The target was an acylphosphatase from Planctomycetota, possibly a single domain of the full protein, with the sequence: MTPTNAELIFHGRVQGVGFRATARDHARGVGLRGWVRNEADGTVRLVAQGPSEAVDCLRGLLESSFGAKITLVEQQTAFPVEEFSGFRILRG

The binder was a nanobody (VHH), which began as: EVQLVESGGGVVQPGGSLRLSCVASRISVSLIATAWYRQTPGNQRDWLATILISGATAYADSVKGRFTVSRDNAKNTVYLQMNSLRPEDTALYYCRDFVRQYWGQGTLVTVSS

Folding the sequences together gives this model.
């Protein structure tokens, strides 16, 4: 397995619906480190550190949990600049 | 030592179905996230599906809608139900603890006319 840093940006009705807490719980369940944060533009930003299949699993879990509330997911590989310990919610 | 052992592979025609089993020893399947992978010769192992401790499931796009992962705690077994099988599903199939990375011998699935 190849470690990766991934950045995901979730668009839609994703703030105020329990998204960050669900993301944290799923990310911990699949063994990812990183964080999730509400953004001022109404999106949710998620940074995940770990195997790429764990990131794919996390995305699938969130898409299943929130369905049509998610209208677009942007995903890119981020270069790691720090090692995270655990997965947490950041205040935006 | 913890082991997850795959079985249930075989030869099926395109459009057919198979159910693979993943039997755990020395750990309860209710305490781990269990994942299915497959591998063809000369390629990396591809993630297919995961069932979390909570029972939540996720699938790779290539198998979504055709494969279903489930868990039977009483039999200490995780299943992969594979429907609408295609020749490209021919592979060696593995289960494992999603977080720990031990590989067994796998179970072979061949889909051919």
């Amino acid at each position: 397995m190849t470690p990766t840093n991934a950045e995901l940006i979730f668009h839609g009705r994703v703030q105020g619906v329990g998204f960050r807490a669900t993301a944290r719980d799923h990310a911990r369940g699949v063994g990812l480190r990183g964080w999730v944060r509400n953004e001022a533009d109404g999106t949710v930003r998620l940074v995940a550190q770990g195997p790429s299949e764990a990131v794919d699993c996390l995305r699938g879990l969130l898409e299943s949990s929130f369905g049509a509330k998610i209208t677009l997911v942007e995903q890119q590989t981020a270069f790691p600049v720090e090692e995270f310990s655990g997965f947490r919610i950041l205040r935006g | 030592e913890v082991q997850l052992v795959e079985s249930g592979g075989g030869v099926v025609q395109p459009g057919g179905s198979l159910r693979l089993s993943c039997v755990a020893s020395r750990i309860s399947v209710s305490l781990i996230a269990t994942a299915w992978y497959r591998q063809t010769p000369g390629n990396q192992r591809d993630w297919l599906a995961t069932i979390l401790i909570s029972g939540a499931t996720a699938y790779a796009d290539s198998v979504k809608g055709r494969f279903t992962v489930s868990r039977d705690n009483a039999k200490n077994t995780v299943y992969l139900q594979m429907n609408s099988l295609r020749p490209e599903d021919t592979a060696l199939y593995y289960c494992r603890d999603f977080v720990r990375q031990y590989w067994g011998q796998g179970t072979l699935v061949t889909v051919s006319s």

Residues were numbered sequentially along each chain, without an antibody numbering scheme. The site on the target comprised two helical stretches, one bearing His26, Gly29 and Val30 and the other Glu53, Ala54, Asp56, Cys57, Gly60 and Leu61, together with the loop residue Gly31. All structures and binding outcomes were predicted by computation, and none was measured.

In the starting binder, framework Tyr37 packed against and hydrogen-bonded to target Glu53, while framework Trp47 covered target Glu53, Asp56 and Cys57. In CDR2, Thr50 met target Cys57, Leu52 met target Leu61, and Ala58 met both. In CDR3, Arg96 formed a salt bridge with target Glu53, and Phe98 lay against target Val30, Glu53, Ala54 and Cys57. Each step edited the best binder so far, termed the incumbent.

In step 1, introducing Ser54Asp+Thr57Ile improved predicted binding, and both edits were carried forward. Neither serine nor aspartate at CDR2 position 54 held a steady target contact, and Ile57 only grazed target Leu61, as threonine had. The contacts therefore did not explain the gain.

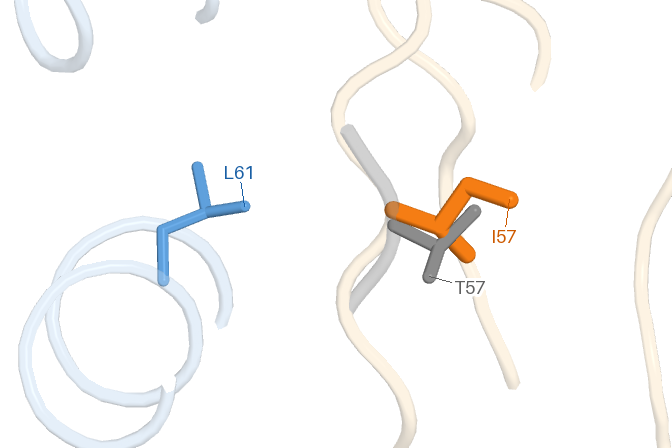
Thr57Ile beside target Leu61, with the old side chain in gray, the new one in orange and target residues in blue. Throughout, dashed lines are the polar contacts of just the one model drawn; a bond that most other predictions lack is treated as absent in the text.

After Ala58Val+Gln101Met in step 2, the binder was expected to bind far more loosely, and the incumbent stood. Ala58 had rested against target Cys57, Gly60 and Leu61, whereas Gln101 in CDR3 had only brushed target Met1. The variant could not be placed reliably, perhaps because a branched valine crowded the helix where a methyl group had fitted.

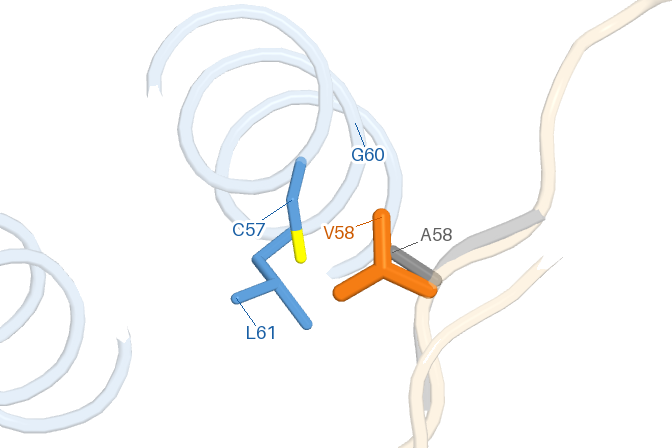
Ala58Val laid onto the earlier design's pose, with target Cys57, Gly60 and Leu61.

The Phe98Pro+Val99Lys variant of step 3 was dropped, with far worse predicted binding and no dependable pose. Proline removed the ring that spanned both target helices and would also constrain the CDR3 backbone. Lysine added a charge where Val99 had skimmed target Val30 and Gly31. Either change could have been responsible.

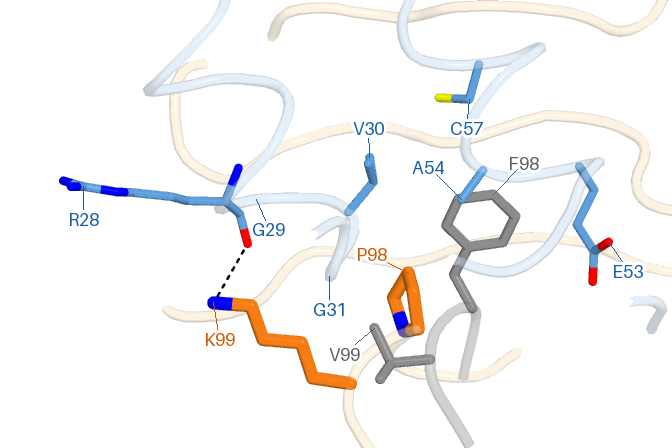
Phe98Pro+Val99Lys with target Arg28 to Gly31, Glu53, Ala54 and Cys57.

Adopting Ile57Met+Phe98Thr in step 4 brought a large predicted loss of binding, and neither edit was kept. The model found no convincing complex. Ile57 had made only marginal contact with target Leu61, so the likelier cause was threonine, too small to cover target Val30, Glu53, Ala54 and Cys57 as phenylalanine had.

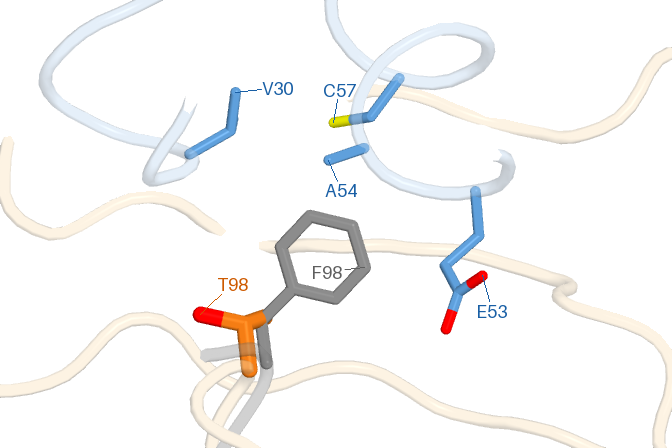
Phe98Thr laid onto the earlier pose, with target Val30, Glu53, Ala54 and Cys57.

After Ala58Val+Phe98Tyr in step 5, modelled binding was far weaker, and the variant was discarded without a reliable pose. Tyrosine preserved the ring but added a hydroxyl, which is costly to bury without a partner. Since Val58 had already featured in a loss, tyrosine could not be blamed alone.

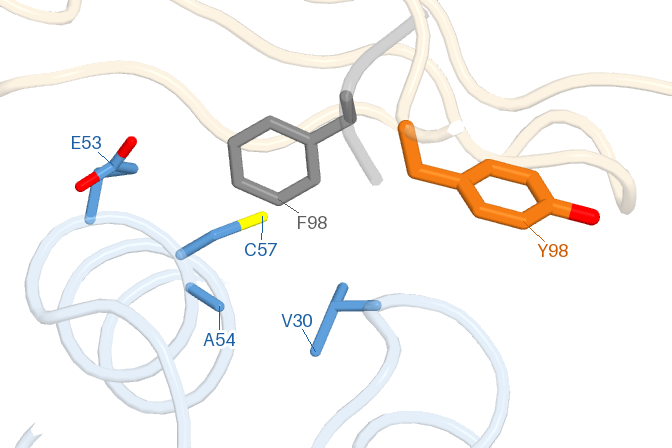
Phe98Tyr superimposed on the earlier pose, with target Val30, Glu53, Ala54 and Cys57.

The Ala58Val+Phe98Ile variant of step 6 was rejected, being predicted to bind far worse. Its placement was again uncertain. Isoleucine retained hydrophobicity but lacked the flat face that had lain between target Val30 and Cys57, although Val58 once more confounded the comparison.

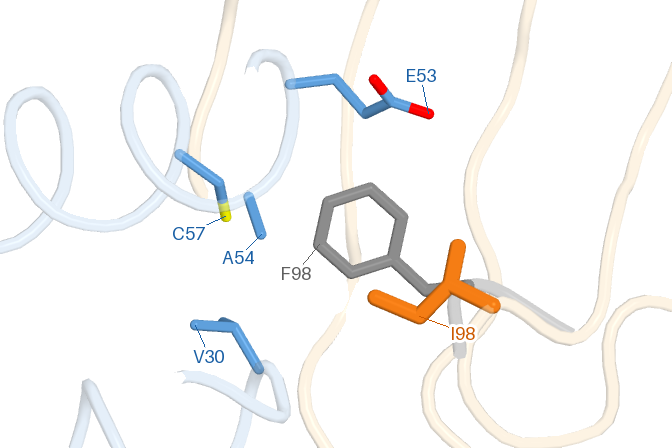
Phe98Ile laid onto the earlier pose, with target Val30, Glu53, Ala54 and Cys57.

In step 7, taking on Arg96Leu+Phe98Tyr caused a large loss of computed binding, leaving the incumbent in place. Arg96 touched target Glu53 only lightly in that incumbent, but leucine removed a positive charge near the acid while tyrosine altered the neighbouring ring. No trustworthy pose emerged to separate these effects.

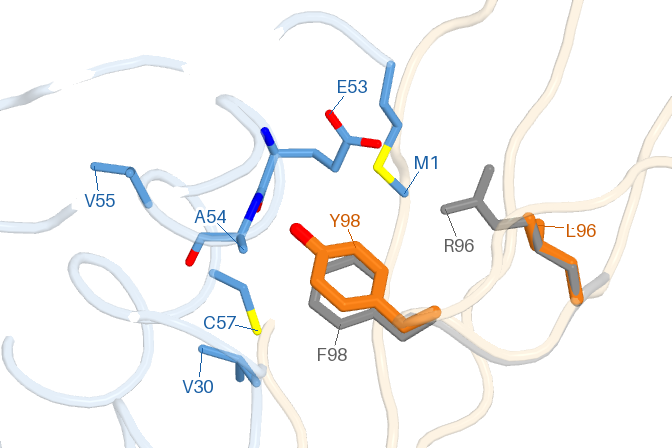
Arg96Leu+Phe98Tyr laid onto the earlier pose, with target Met1, Val30, Glu53 to Val55 and Cys57.

After Ala56Asp+Phe98Ser in step 8, the binder was predicted to bind far more loosely and was set aside, its position unresolved. Ala56 in CDR2 had been at the fringe of target His26 and Leu61. A charge there may have been unwelcome, but exchanging the central ring for a small polar serine probably cost more.

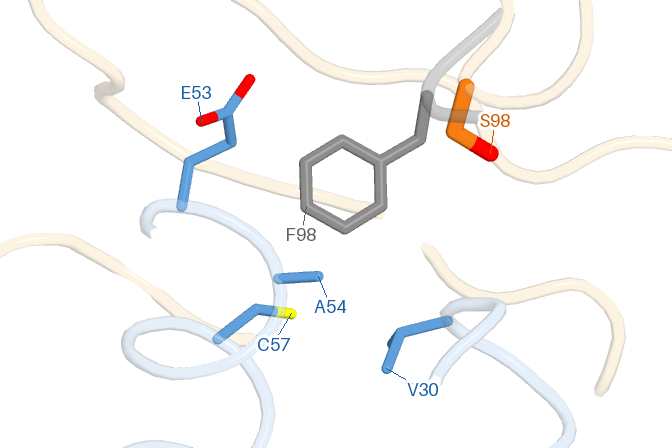
Phe98Ser superimposed on the earlier pose, with target Val30, Glu53, Ala54 and Cys57.

The Leu52Met+Arg96Tyr+Phe98Leu variant of step 9 was dropped for far worse predicted binding. It put a more flexible chain where Leu52 had met target Val30 and Leu61, removed the charge near target Glu53, and gave up the ring at position 98. Without a credible pose, the loss could not be apportioned.

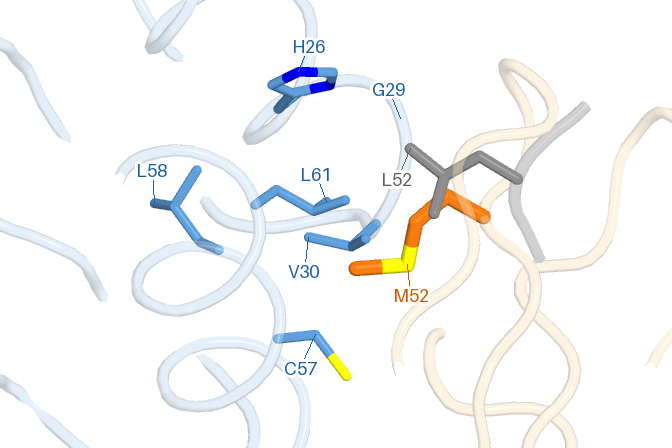
Leu52Met with target His26, Gly29, Val30, Cys57, Leu58 and Leu61.

Introducing Leu52Val+Ile53Val in step 10 produced a large predicted improvement, and the variant became the incumbent. The shorter Val52 kept its contact with target Leu61 but released target Val30, against which binder Val99 now settled. Position 53 had no steady contact before or after. Trimming CDR2 may have let CDR3 seat more closely, though the two edits were not tested separately.

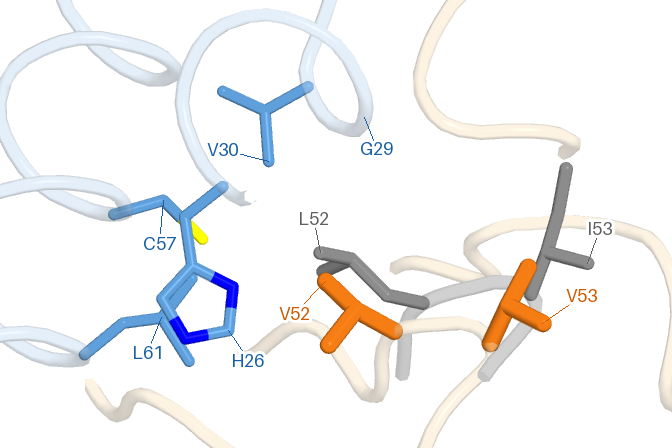
Leu52Val+Ile53Val with target His26, Gly29, Val30, Cys57 and Leu61.

After Val52Trp+Asp54Leu in step 11, expected binding was far weaker, and the incumbent was retained. No reliable complex was obtained. Tryptophan was plausibly too bulky for the space that valine occupied beside target Leu61, while leucine removed a carboxylate that now grazed target His26.

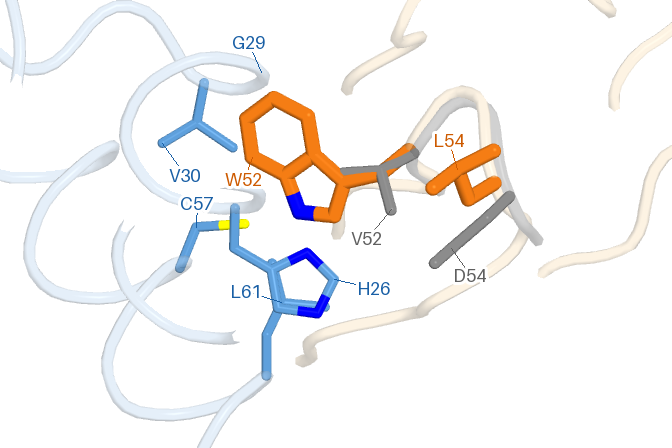
Val52Trp+Asp54Leu laid onto the earlier pose, with target His26, Gly29, Val30, Cys57 and Leu61.

The Ala56Met+Arg96Met+Gln101Phe variant of step 12 showed no clear gain or loss in predicted binding and was not adopted. Where Ala56 had skimmed target His26 and Leu61, Met56 lay against target Leu61, Ser64 and Ser65. Positions 96 and 101 both kept the contact with target Met1 that they had in the incumbent, Phe101 added target Pro51, and binder Val99 gained target Gly31. The extra peripheral packing was either worth little or offset by a cost, such as losing arginine's charge.

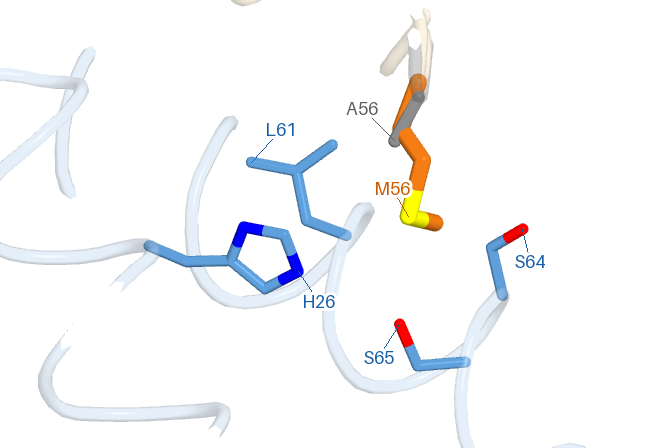
Ala56Met with target His26, Leu61, Ser64 and Ser65.

In step 13, introducing Asp54Tyr+Arg96Ile led to a large predicted loss, and both edits were discarded. Tyr54 traded a faint contact with target His26 for an equally faint one with target Asp25, and Ile96 lost arginine's packing against target Met1. Because an uncharged Met96 had been tolerated in step 12, isoleucine's branched shape or the removal of Asp54 seemed a better explanation than charge at position 96 alone.

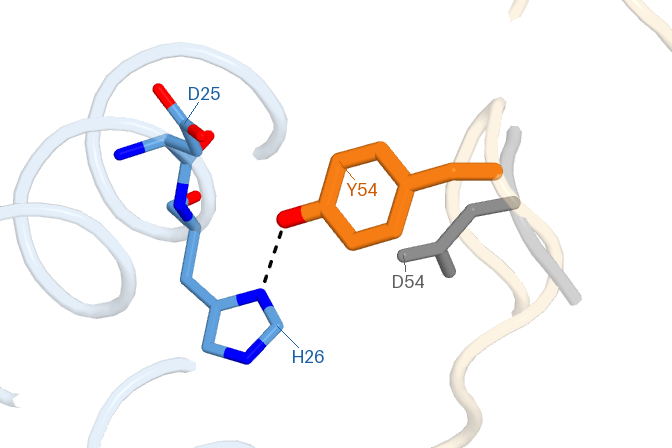
Asp54Tyr with target Asp25 and His26.

After Ala33Pro+Ala56Ser+Val99Leu in step 14, the binder was predicted to bind more tightly and replaced the incumbent. The partners were unchanged: Pro33 in CDR1 brushed target Gly29, Ser56 brushed target His26 and Leu61, and Leu99 rested on target Val30. Leucine may have covered that valine more fully, or proline may have stiffened its loop, but the contacts did not settle the matter.

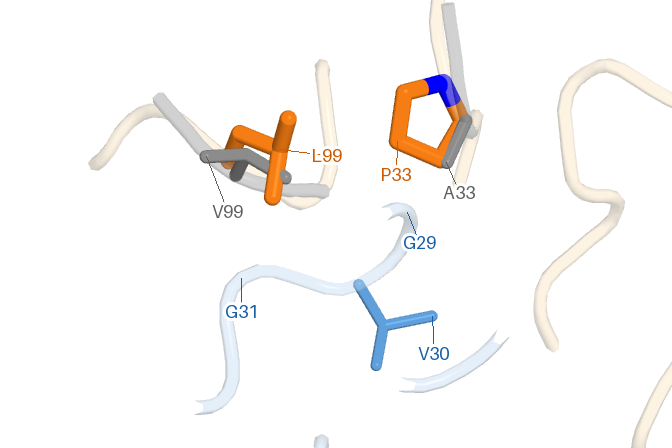
Ala33Pro+Val99Leu with target Gly29, Val30 and Gly31.

The Phe98Asn+Leu99Val variant of step 15 was rejected, with far worse computed binding and no well-defined pose. Valine at position 99 had served in earlier incumbents, so suspicion fell mainly on asparagine, a polar amide poorly matched to the nonpolar surface of target Val30, Ala54 and Cys57.

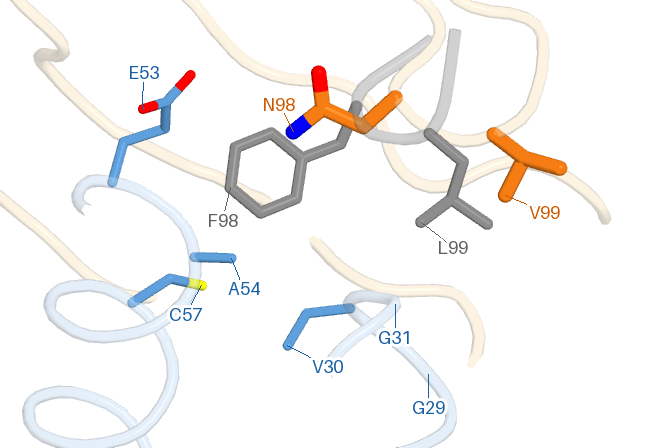
Phe98Asn+Leu99Val laid onto the earlier pose, with target Gly29 to Gly31, Glu53, Ala54 and Cys57.

Taking on Ser56Thr+Leu99Pro in step 16 resulted in a large loss of predicted binding, so the incumbent stood. Yet Thr56 pressed more closely on target Leu61, Pro99 reached target Gly31 as well as Val30, and binder Ile57 gained a backbone hydrogen bond to target Ser64. These contacts did not account for the loss, although proline may have strained the backbone beside binder Phe98.

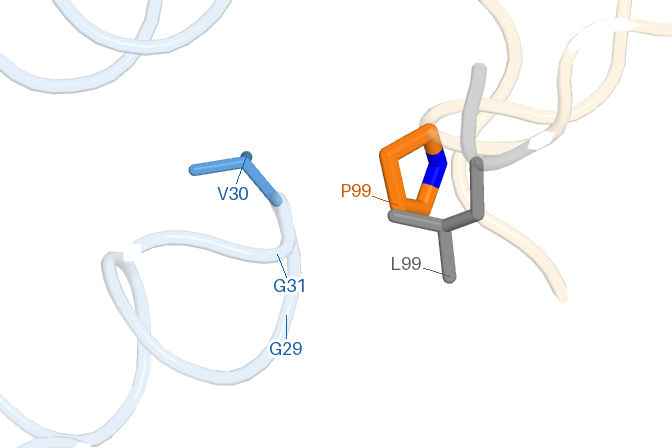
Leu99Pro with target Gly29, Val30 and Gly31.

After Pro33Ala+Val52Leu+Asp54Ser in step 17, modelled binding was far looser, and these three reversions were not kept. Ala33 still skimmed target Gly29, Leu52 regained target Val30 alongside Leu61, Ser54 lost the light touch on target His26, and binder Gln101 settled against target Met1. Each reversion undid part of an earlier gain, so the result supported Pro33, Val52 and Asp54 as a group without ranking them.

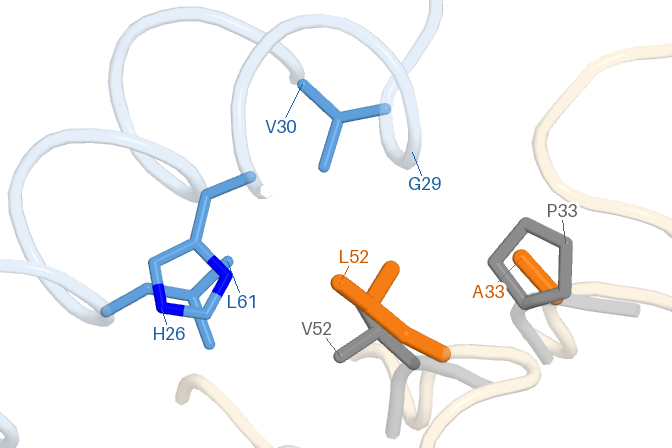
Pro33Ala+Val52Leu with target His26, Gly29, Val30 and Leu61.

The Thr50Asp+Ser56Gly variant of step 18 was dropped, being expected to bind far worse, and could not be positioned with confidence. Thr50 had lain against target Cys57, where a carboxylate would probably shed water without compensation. Glycine may also have loosened CDR2 near target His26 and Leu61.

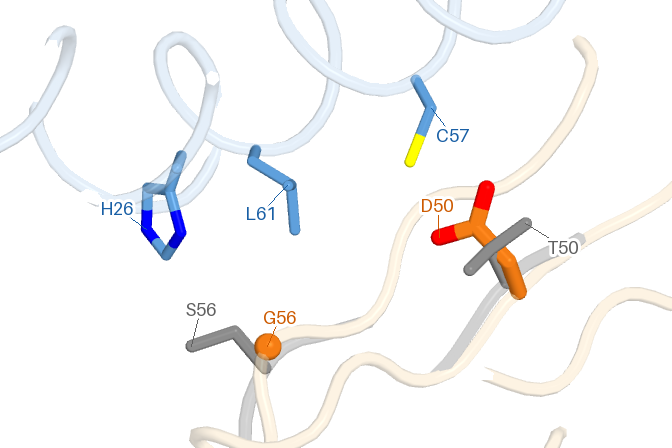
Thr50Asp+Ser56Gly laid onto the earlier pose, with target His26, Cys57 and Leu61.

In step 19, introducing Asp54Ser+Ser56Trp+Ala58Trp gave a large predicted loss, and the variant was discarded without a dependable pose. Positions 54 and 56 had been peripheral, but Ala58 had sat directly against target Cys57, Gly60 and Leu61. An indole there probably could not fit, in keeping with the losses that accompanied Val58.

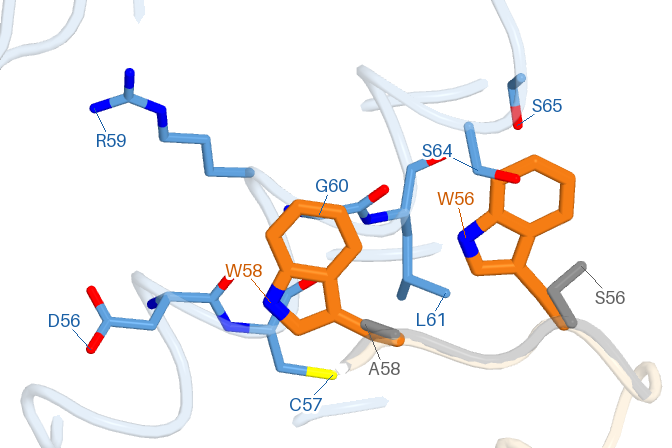
Ser56Trp+Ala58Trp laid onto the earlier pose, with target residues including Cys57, Gly60, Leu61, Ser64 and Ser65.

The best design overall was that of step 14, which carried Ala33Pro+Leu52Val+Ile53Val+Ser54Asp+Ala56Ser+Thr57Ile+Val99Leu. It was predicted to bind far better than the starting nanobody, through a confidently modelled interface, and its sequence was: EVQLVESGGGVVQPGGSLRLSCVASRISVSLIPTAWYRQTPGNQRDWLATIVVDGSIAYADSVKGRFTVSRDNAKNTVYLQMNSLRPEDTALYYCRDFLRQYWGQGTLVTVSS

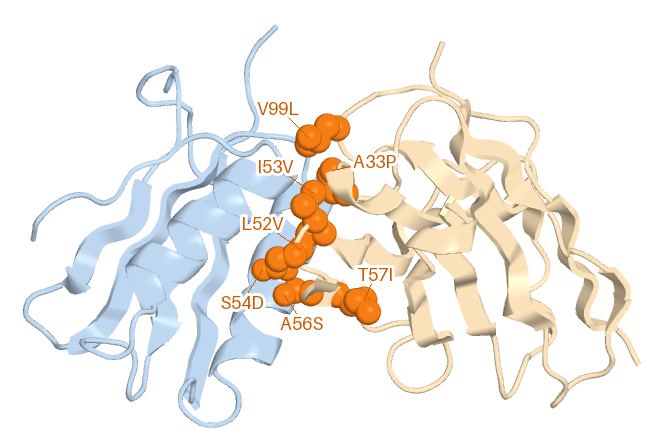
The whole final complex, with the target in pale blue, the binder in pale orange and side chains differing from the start as orange spheres.

Taken together, the predictions favored a binder that covered the nonpolar patch of target Val30, Ala54, Cys57 and Leu61 while offering polar partners to target Glu53. In the best design, those partners were Tyr37, through a hydrogen bond, and Arg96, through a salt bridge that had not persisted in every incumbent. Binder Trp47 lay over target Glu53, Asp56 and Cys57, although neither it nor Tyr37 was varied. The favored packing combined phenylalanine at binder position 98 and an aliphatic neighbour, Leu99, with compact, uncharged CDR2 side chains: Thr50, Val52 and Ala58. Pro33 and Asp54 accompanied gains at the rim, without individual proof of their value.

The predictions disfavored every variant that replaced Phe98 or enlarged Ala58, as well as those with a charge at position 50, bulk at 52, or proline or lysine at 99, though each of these edits came with others. Additional contacts at the edge of the site did not reliably help, and the modelled target appeared to prefer small side chains that allowed a close approach around the central phenyl ring.